Mutating a minibinder against the DNA polymerase III chi subunit

The target is a putative chi subunit of DNA polymerase III from Alphaproteobacteria. Its site spans helices and loops, with two tryptophans flanked by acidic side chains. All structures and binding outcomes here come from computation rather than measurement.

Target sequence: MAEVAFYHLIAWPLERALPKLLERTVESGKRAVVIAGSDARVESLDMVLWTYEADSWLPHGTSRMGHPANQPVWLTMQDENPNGAQFLFLTEGMTSDRLAEYERCFDLFDGNDPQAVQAARERWTACKAAGHDLAYWRQTDQGRWERQA

Starting 64-residue minibinder: SLEEEARKYAKRFLGKLSKIIRSLFILVLEDPEEFRHFLRMKGISDKKWKLYYRVFKEVYEELQ

Structure prediction before any mutation:
Amino acid sequence: MAEVAFYHLIAWPLERALPKLLERTVESGKRAVVIAGSDARVESLDMVLWTYEADSWLPHGTSRMGHPANQPVWLTMQDENPNGAQFLFLTEGMTSDRLAEYERCFDLFDGNDPQAVQAARERWTACKAAGHDLAYWRQTDQGRWERQA
Amino acid sequence: SLEEEARKYAKRFLGKLSKIIRSLFILVLEDPEEFRHFLRMKGISDKKWKLYYRVFKEVYEELQ
């Protein structure tokens, strides 16, 4: 059984919400894996984590870096946990066969795309049938998170 | 001067980080290639890398 939180992105796109959630993760002393759907998307999110704020720095790695054991955040397209992460972030409809290995899992989906919302409902139903402990967070127009379920 | 500019930048950048994240900057400082990559991603000329590397190490130690 895993704790799986579904994050309904509205005011903030993934590129803004993800870095802030990862900052909170690292500042809490936890490590994260982020799963993206392609090598191109991994590269895009890698750039996002370097540039989301002018003076920001969030330590992270990808397969290009080659030393996952030291990284607090690992960006990958594989269902893997090479950095000993406690938190799993699933982007844009990605799934994992390893949810129960994590303390917390985050399903981040585009709340402004009706097809993404419907797909997230289907993943929610599957996770509930599998016996996971679910939470549903919806972003307000101001970018705050409100628990809906 | 270039050194004054580098020190001002390093103090602002590292000083703005939380204690936990700042302590993790050692991962960049342990490897010159990681530090040069950091500079490239921050838009700082690679020609300045040796100066910035020395200055960042000094400032990092000051803030620990």
């Amino acid at each position: 059984m895993a704790e799986v939180a579904f994050y309904h992105l509205i005011a903030w796109p993934l590129e803004r919400a993800l870095p802030k959630l990862l900052e909170r993760t690292v500042e809490s002393g936890k490590r994260a894996v982020v799963i993206a759907g392609s090598d191109a998307r991994v590269e895009s999110l890698d750039m996002v984590l370097w540039t989301y704020e002018a003076d920001s720095w969030l330590p992270h790695g990808t397969s290009r870096m080659g030393h996952p054991a030291n990284q607090p955040v690992w960006l990958t397209m594989q269902d893997e946990n090479p950095n000993g992460a406690q938190f799993l972030f699933l982007t844009e409809g990605m799934t994992s066969d390893r949810l129960a290995e994590y303390e917390r899992c985050f399903d981040l989906f585009d709340g402004n795309d009706p097809q993404a919302v419907q797909a997230a409902r289907e993943r929610w139903t599957a996770c509930k049938a599998a016996g996971h402990d679910l939470a549903y967070w919806r972003q307000t127009d101001q970018g705050r998170w409100e628990r809906q379920a | 001067s270039l050194e004054e500019e580098a020190r001002k930048y390093a103090k602002r950048f590292l000083g703005k980080l939380s204690k936990i994240i700042r302590s993790l900057f050692i991962l960049v400082l342990e490897d010159p290639e990681e530090f040069r990559h950091f500079l490239r991603m921050k838009g700082i000329s690679d020609k300045k890398w040796k100066l910035y590397y020395r200055v960042f190490k000094e400032v990092y130690e000051e803030l620990q």

At the start, binder Phe13, Leu17, Ile21, Leu24, Phe25, Val28 and Phe38 gather around target Trp57, while binder His37, Phe38 and Met41 cover target Trp50. Binder Arg12 and Lys16 form salt bridges with target Asp55. Every mutation is in the binder, and each design is compared with the parent sequence, meaning the best one so far.

R12K+L17Y+K42R is predicted to weaken binding greatly. In the parent, Arg12 pairs with target Asp55, Leu17 rests on target Trp57, and Lys42 hydrogen-bonds to the target backbone at Trp50 and Ser56. Both positive charges survive, yet the design cannot be placed reliably, and no single mutation can be blamed.

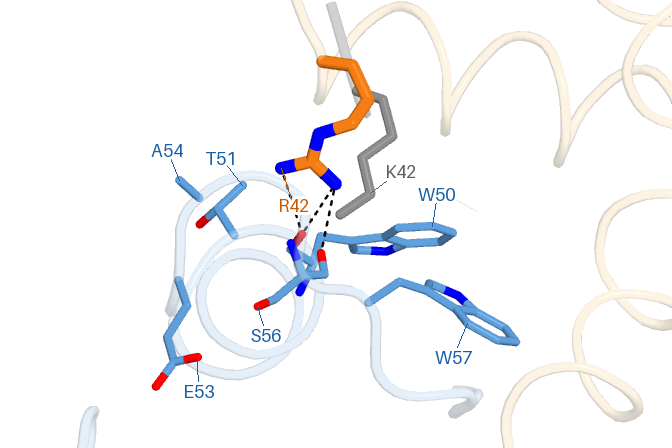
K42R near target Trp50 and Ser56, with the old side chain gray, the new one orange and target residues blue. Dashes in these pictures mark polar contacts in a single prediction; only those that persist from model to model count as bonds in the text.

With I21R+L24W+K42I, predicted affinity falls sharply. Ile21 and Leu24, on the binder's second helix, both lie against target Trp57 in the parent. The new binding mode is uncertain, but adding charge and bulk there while removing Lys42's hydrogen-bonding amine could all contribute.

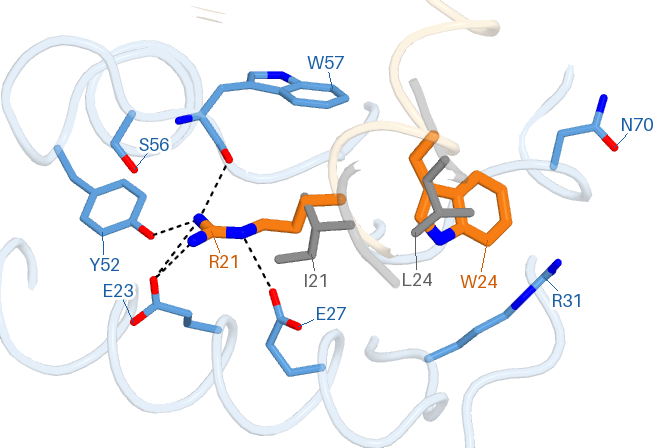
I21R and L24W, with target Glu27, Trp57 and Asn70.

K16Y+L24M+K42V is predicted to be strongly deleterious. It removes the lysines that reach target Asp55 and the target backbone, and alters a contact with target Trp57. No dependable arrangement emerges, so the lost polar bonds are only a plausible cause.

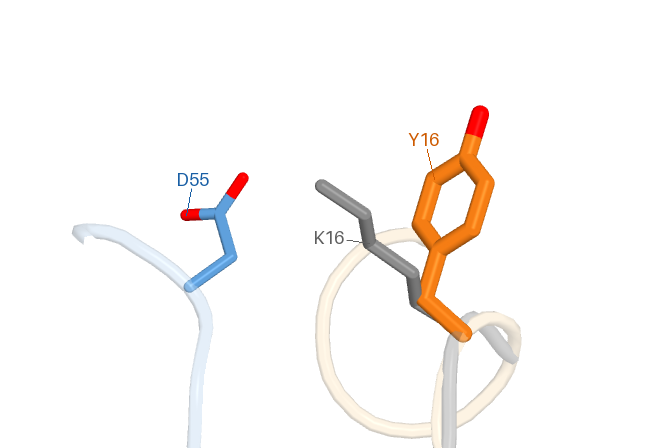
K16Y beside target Asp55, with the design overlaid on the parent's pose.

F13L+I21L+E34A is predicted to strengthen binding. On the first helix, Leu13 keeps phenylalanine's contact with target Asp55 but not those with Ser56 and Trp57. Leu21 stays on target Glu27 and trades Trp57 for Val26 and Pro59, nonpolar partners that may suit leucine's shape. Glu34 only grazed target Met65, and Ala34 has no lasting contact. The contributions cannot be separated, and all three mutations enter the parent sequence.

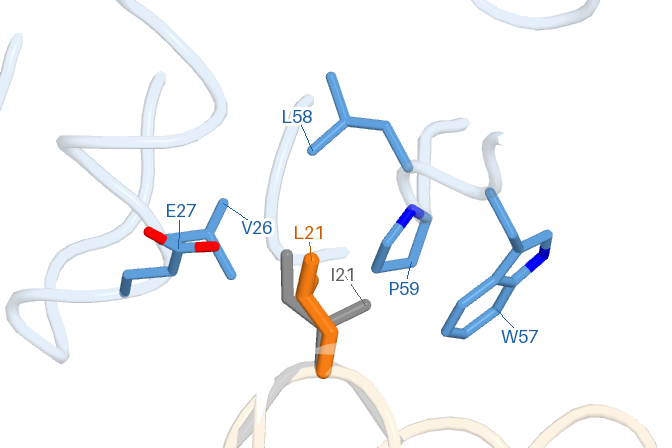
I21L among target Val26, Glu27, Trp57 and Pro59.

Predicted affinity falls steeply with L13Y+V28R+K42E. The parent sets Leu13 against target Asp55 and Val28 against target Trp57. The new contacts are uncertain, but Arg28 brings charge into a hydrophobic cluster, and Glu42 cannot donate the hydrogen bonds that lysine gives the target backbone.

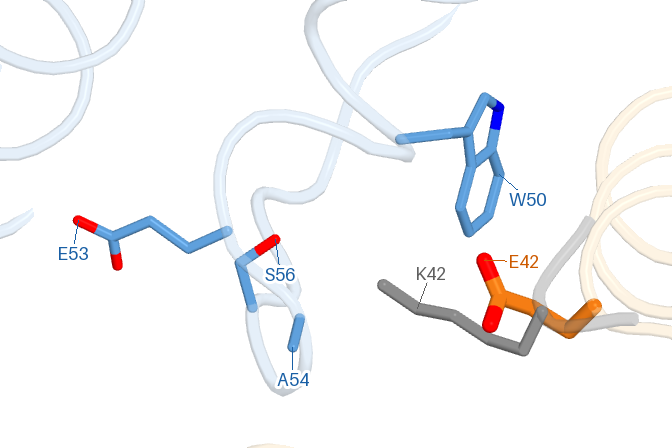
K42E overlaid on the parent's pose, near target Trp50, Glu53 and Ser56.

K16R is predicted to be neutral. In this parent, Lys16 only brushes target Asp55, whereas Arg16 forms a salt bridge with it. The pairing may do little more than repay the cost of taking the charges out of water. Lysine stays.

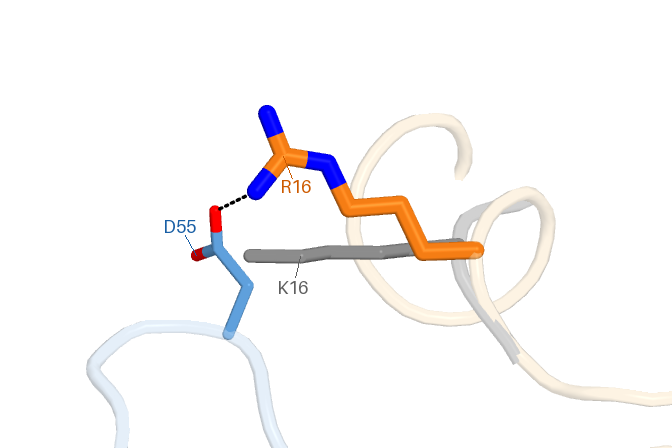
K16R next to target Asp55.

M41F is predicted to weaken binding substantially. Both side chains sit against target Met47 and Trp50 from the binder's third helix, so the contacts do not explain the loss. A rigid ring may fit this spot less well than flexible methionine.

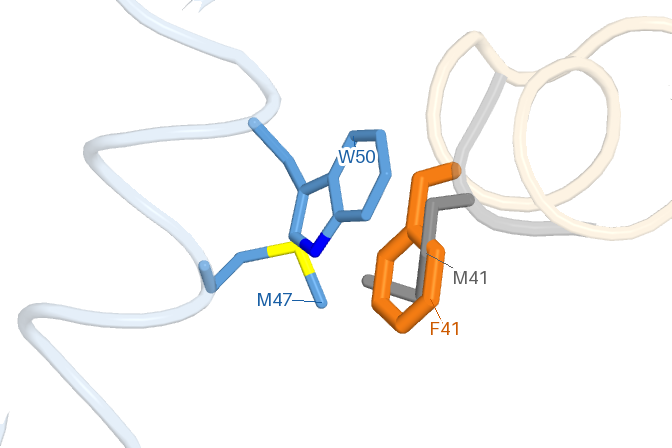
M41F with target Met47 and Trp50.

For L24M+F25I+F38Y, predicted affinity falls a long way. All three original residues belong to the cluster around target Trp57, and the design has no trustworthy placement. Losing the ring at binder position 25 or adding a hydroxyl at 38 could disturb that cluster, though neither is tested alone.

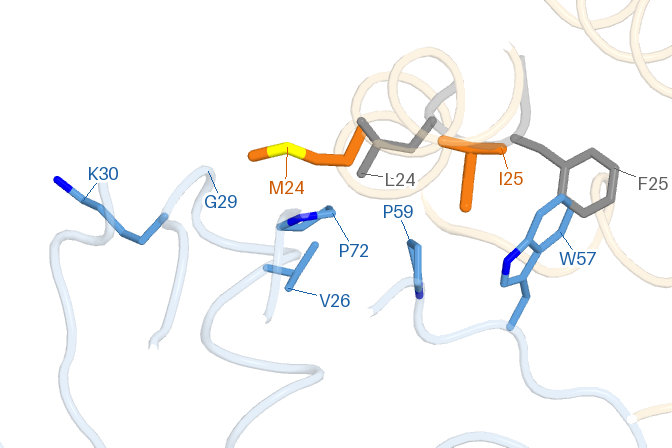
L24M and F25I near target Val26, Trp57 and Pro59.

M41T is predicted to be highly deleterious. Threonine still touches target Trp50 but loses Met47, and binder His37 loses target Met65. A short, branched, polar side chain seems a poor substitute between these nonpolar partners, and it is also less suited to a helix.

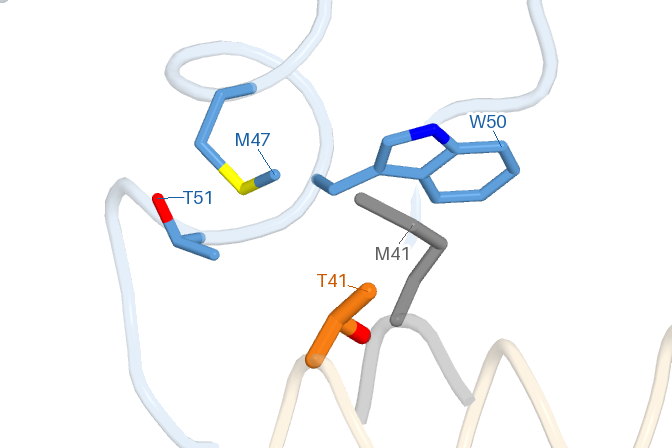
M41T beside target Met47, Trp50 and Thr51.

With H37I, predicted affinity falls. His37, also on the third helix, lies against target Trp50 and Met65, while isoleucine hardly reaches either. Extra hydrophobicity apparently offers little when the side chain cannot sit close to the surface.

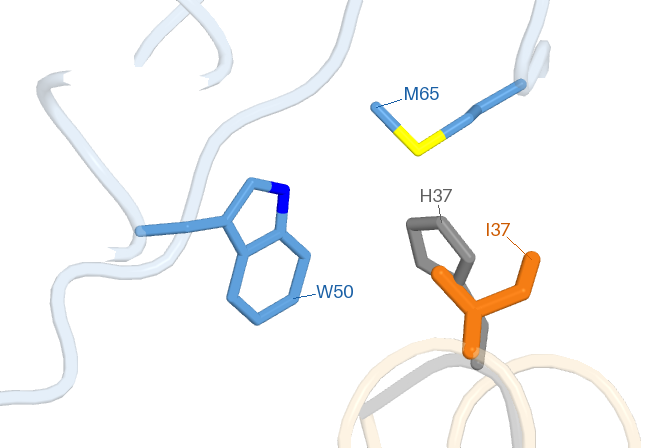
H37I with target Trp50 and Met65.

L24M on its own is predicted to be beneficial. Methionine keeps leucine's contact with target Trp57 and adds Val26, probably because its longer, unbranched chain can span both. Elsewhere, binder Tyr9 gains target Ala54 and binder His37 loses target Met65. Met24 joins the parent sequence. The earlier losses in designs containing it therefore probably came from the accompanying mutations.

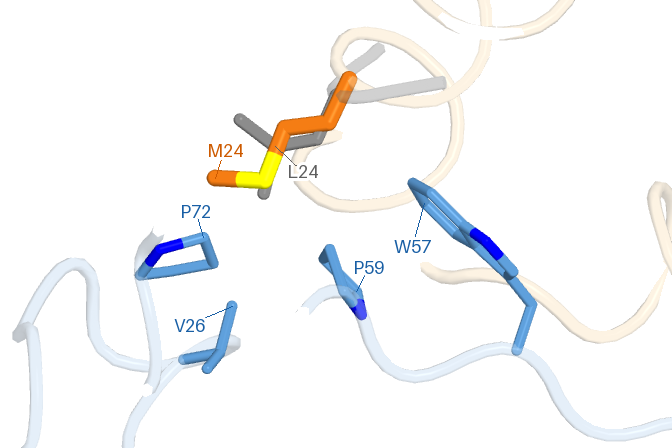
L24M among target Val26, Trp57, Pro59 and Pro72.

F38W is predicted to weaken binding markedly. Phe38 touches target Trp57 in this parent, and tryptophan reaches Trp50 too. Binder Leu21 and Lys42 also gain contacts, but binder Tyr9 no longer rests on target Ala54, nor binder His37 on target Trp50. The larger ring may make its new contact by shifting the rest of the interface.

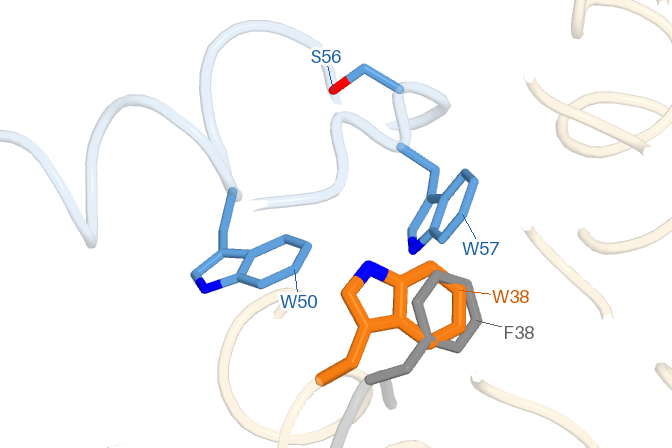
F38W near target Trp50, Ser56 and Trp57.

L13F+M24N+I26P brings a large fall in predicted affinity. Phe13 regains target Trp57, Asn24 exchanges target Val26 for Pro59, and binder Tyr9 loses its hold on target Ala54 and Asp55. Position 26 has no stable target contact before or after, but proline could distort the second helix. Polar asparagine in the hydrophobic cluster is another possible cause.

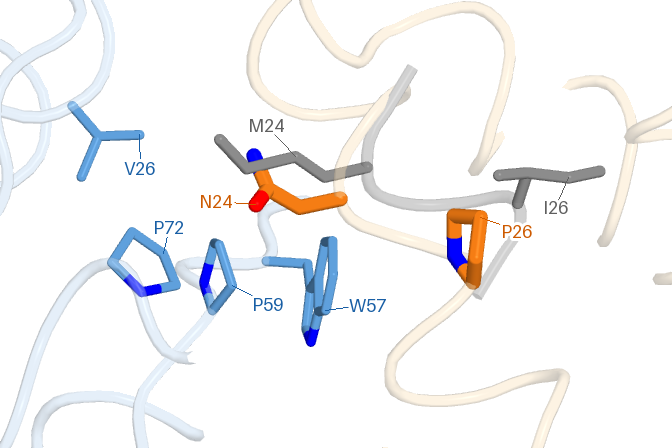
M24N and I26P, with target Val26, Trp57 and Pro59.

H37R leaves predicted affinity about unchanged. Histidine lies on target Trp50 and arginine on target Met65 instead, so one contact may make up for the other. The parent sequence keeps histidine.

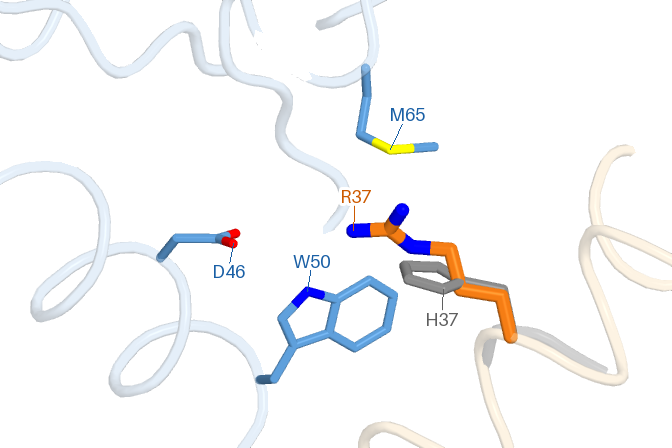
H37R near target Asp46, Trp50 and Met65.

M41G is predicted to be deleterious. Glycine gives up target Met47 and only skims Trp50 and Thr51. Binder Leu21 also loses target Val26, and binder Lys42 a hydrogen bond to target Ser56. The penalty is milder than those of phenylalanine and threonine in the earlier parent, so a gap may cost less than an ill-fitting side chain.

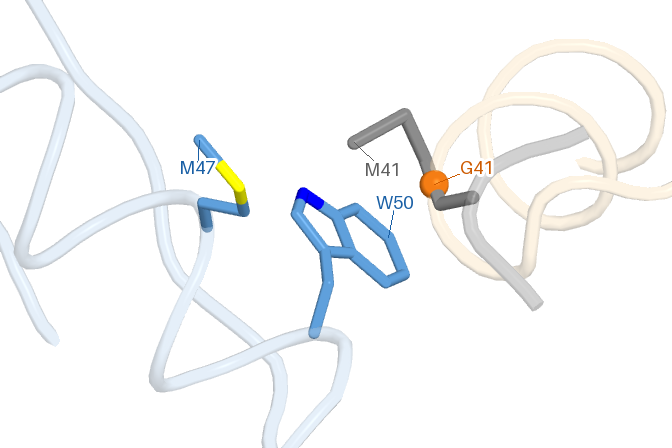
M41G beside target Met47 and Trp50.

K16R, now in the parent carrying Met24, is predicted to weaken binding. Here Lys16 forms salt bridges with both target Glu53 and Asp55. Arginine keeps only Asp55, and binder Tyr9 loses target Ala54 and Asp55. The same mutation was predicted to be neutral earlier, perhaps because lysine then had less to lose.

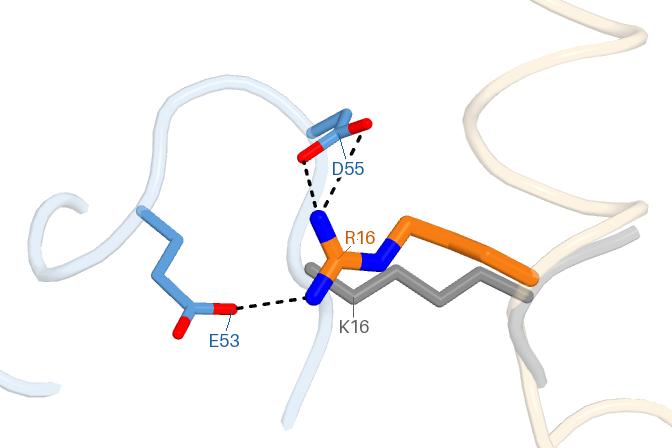
K16R with target Glu53 and Asp55.

The best design overall is F13L+I21L+L24M+E34A, whose predicted affinity is far above that of the start and whose interface is modelled with confidence.

Final sequence: SLEEEARKYAKRLLGKLSKILRSMFILVLEDPEAFRHFLRMKGISDKKWKLYYRVFKEVYEELQ

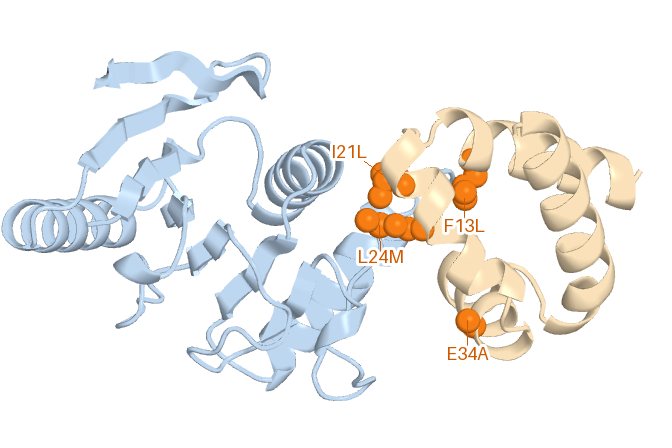
The final complex, with the target pale blue, the binder pale orange and side chains that differ from the start as orange spheres.

The predictions favor a hydrophobic cluster around target Trp57, supplied by binder Leu17, Met24, Phe25, Val28 and Phe38. Leu21 and Met24 extend it to target Val26, although only Met24 has a predicted benefit on its own. At target Met47 and Trp50, they favor a long, flexible methionine at binder position 41 over every replacement tried, with histidine or arginine nearby at 37.

Along the target's acidic loop, the favored design uses binder Arg12 and Lys16 for salt bridges, Leu13 for packing, and Tyr9 and Lys42 for hydrogen bonds to the target backbone. Every design replacing Lys42 is predicted to bind far more weakly, though each also carries other mutations.

The predictions argue against tryptophan at binder position 38, isoleucine at 37, and arginine at 16 once lysine reaches both acids. On the less direct evidence of combined mutations, they also disfavor charged or polar residues in the hydrophobic cluster and proline in the second helix.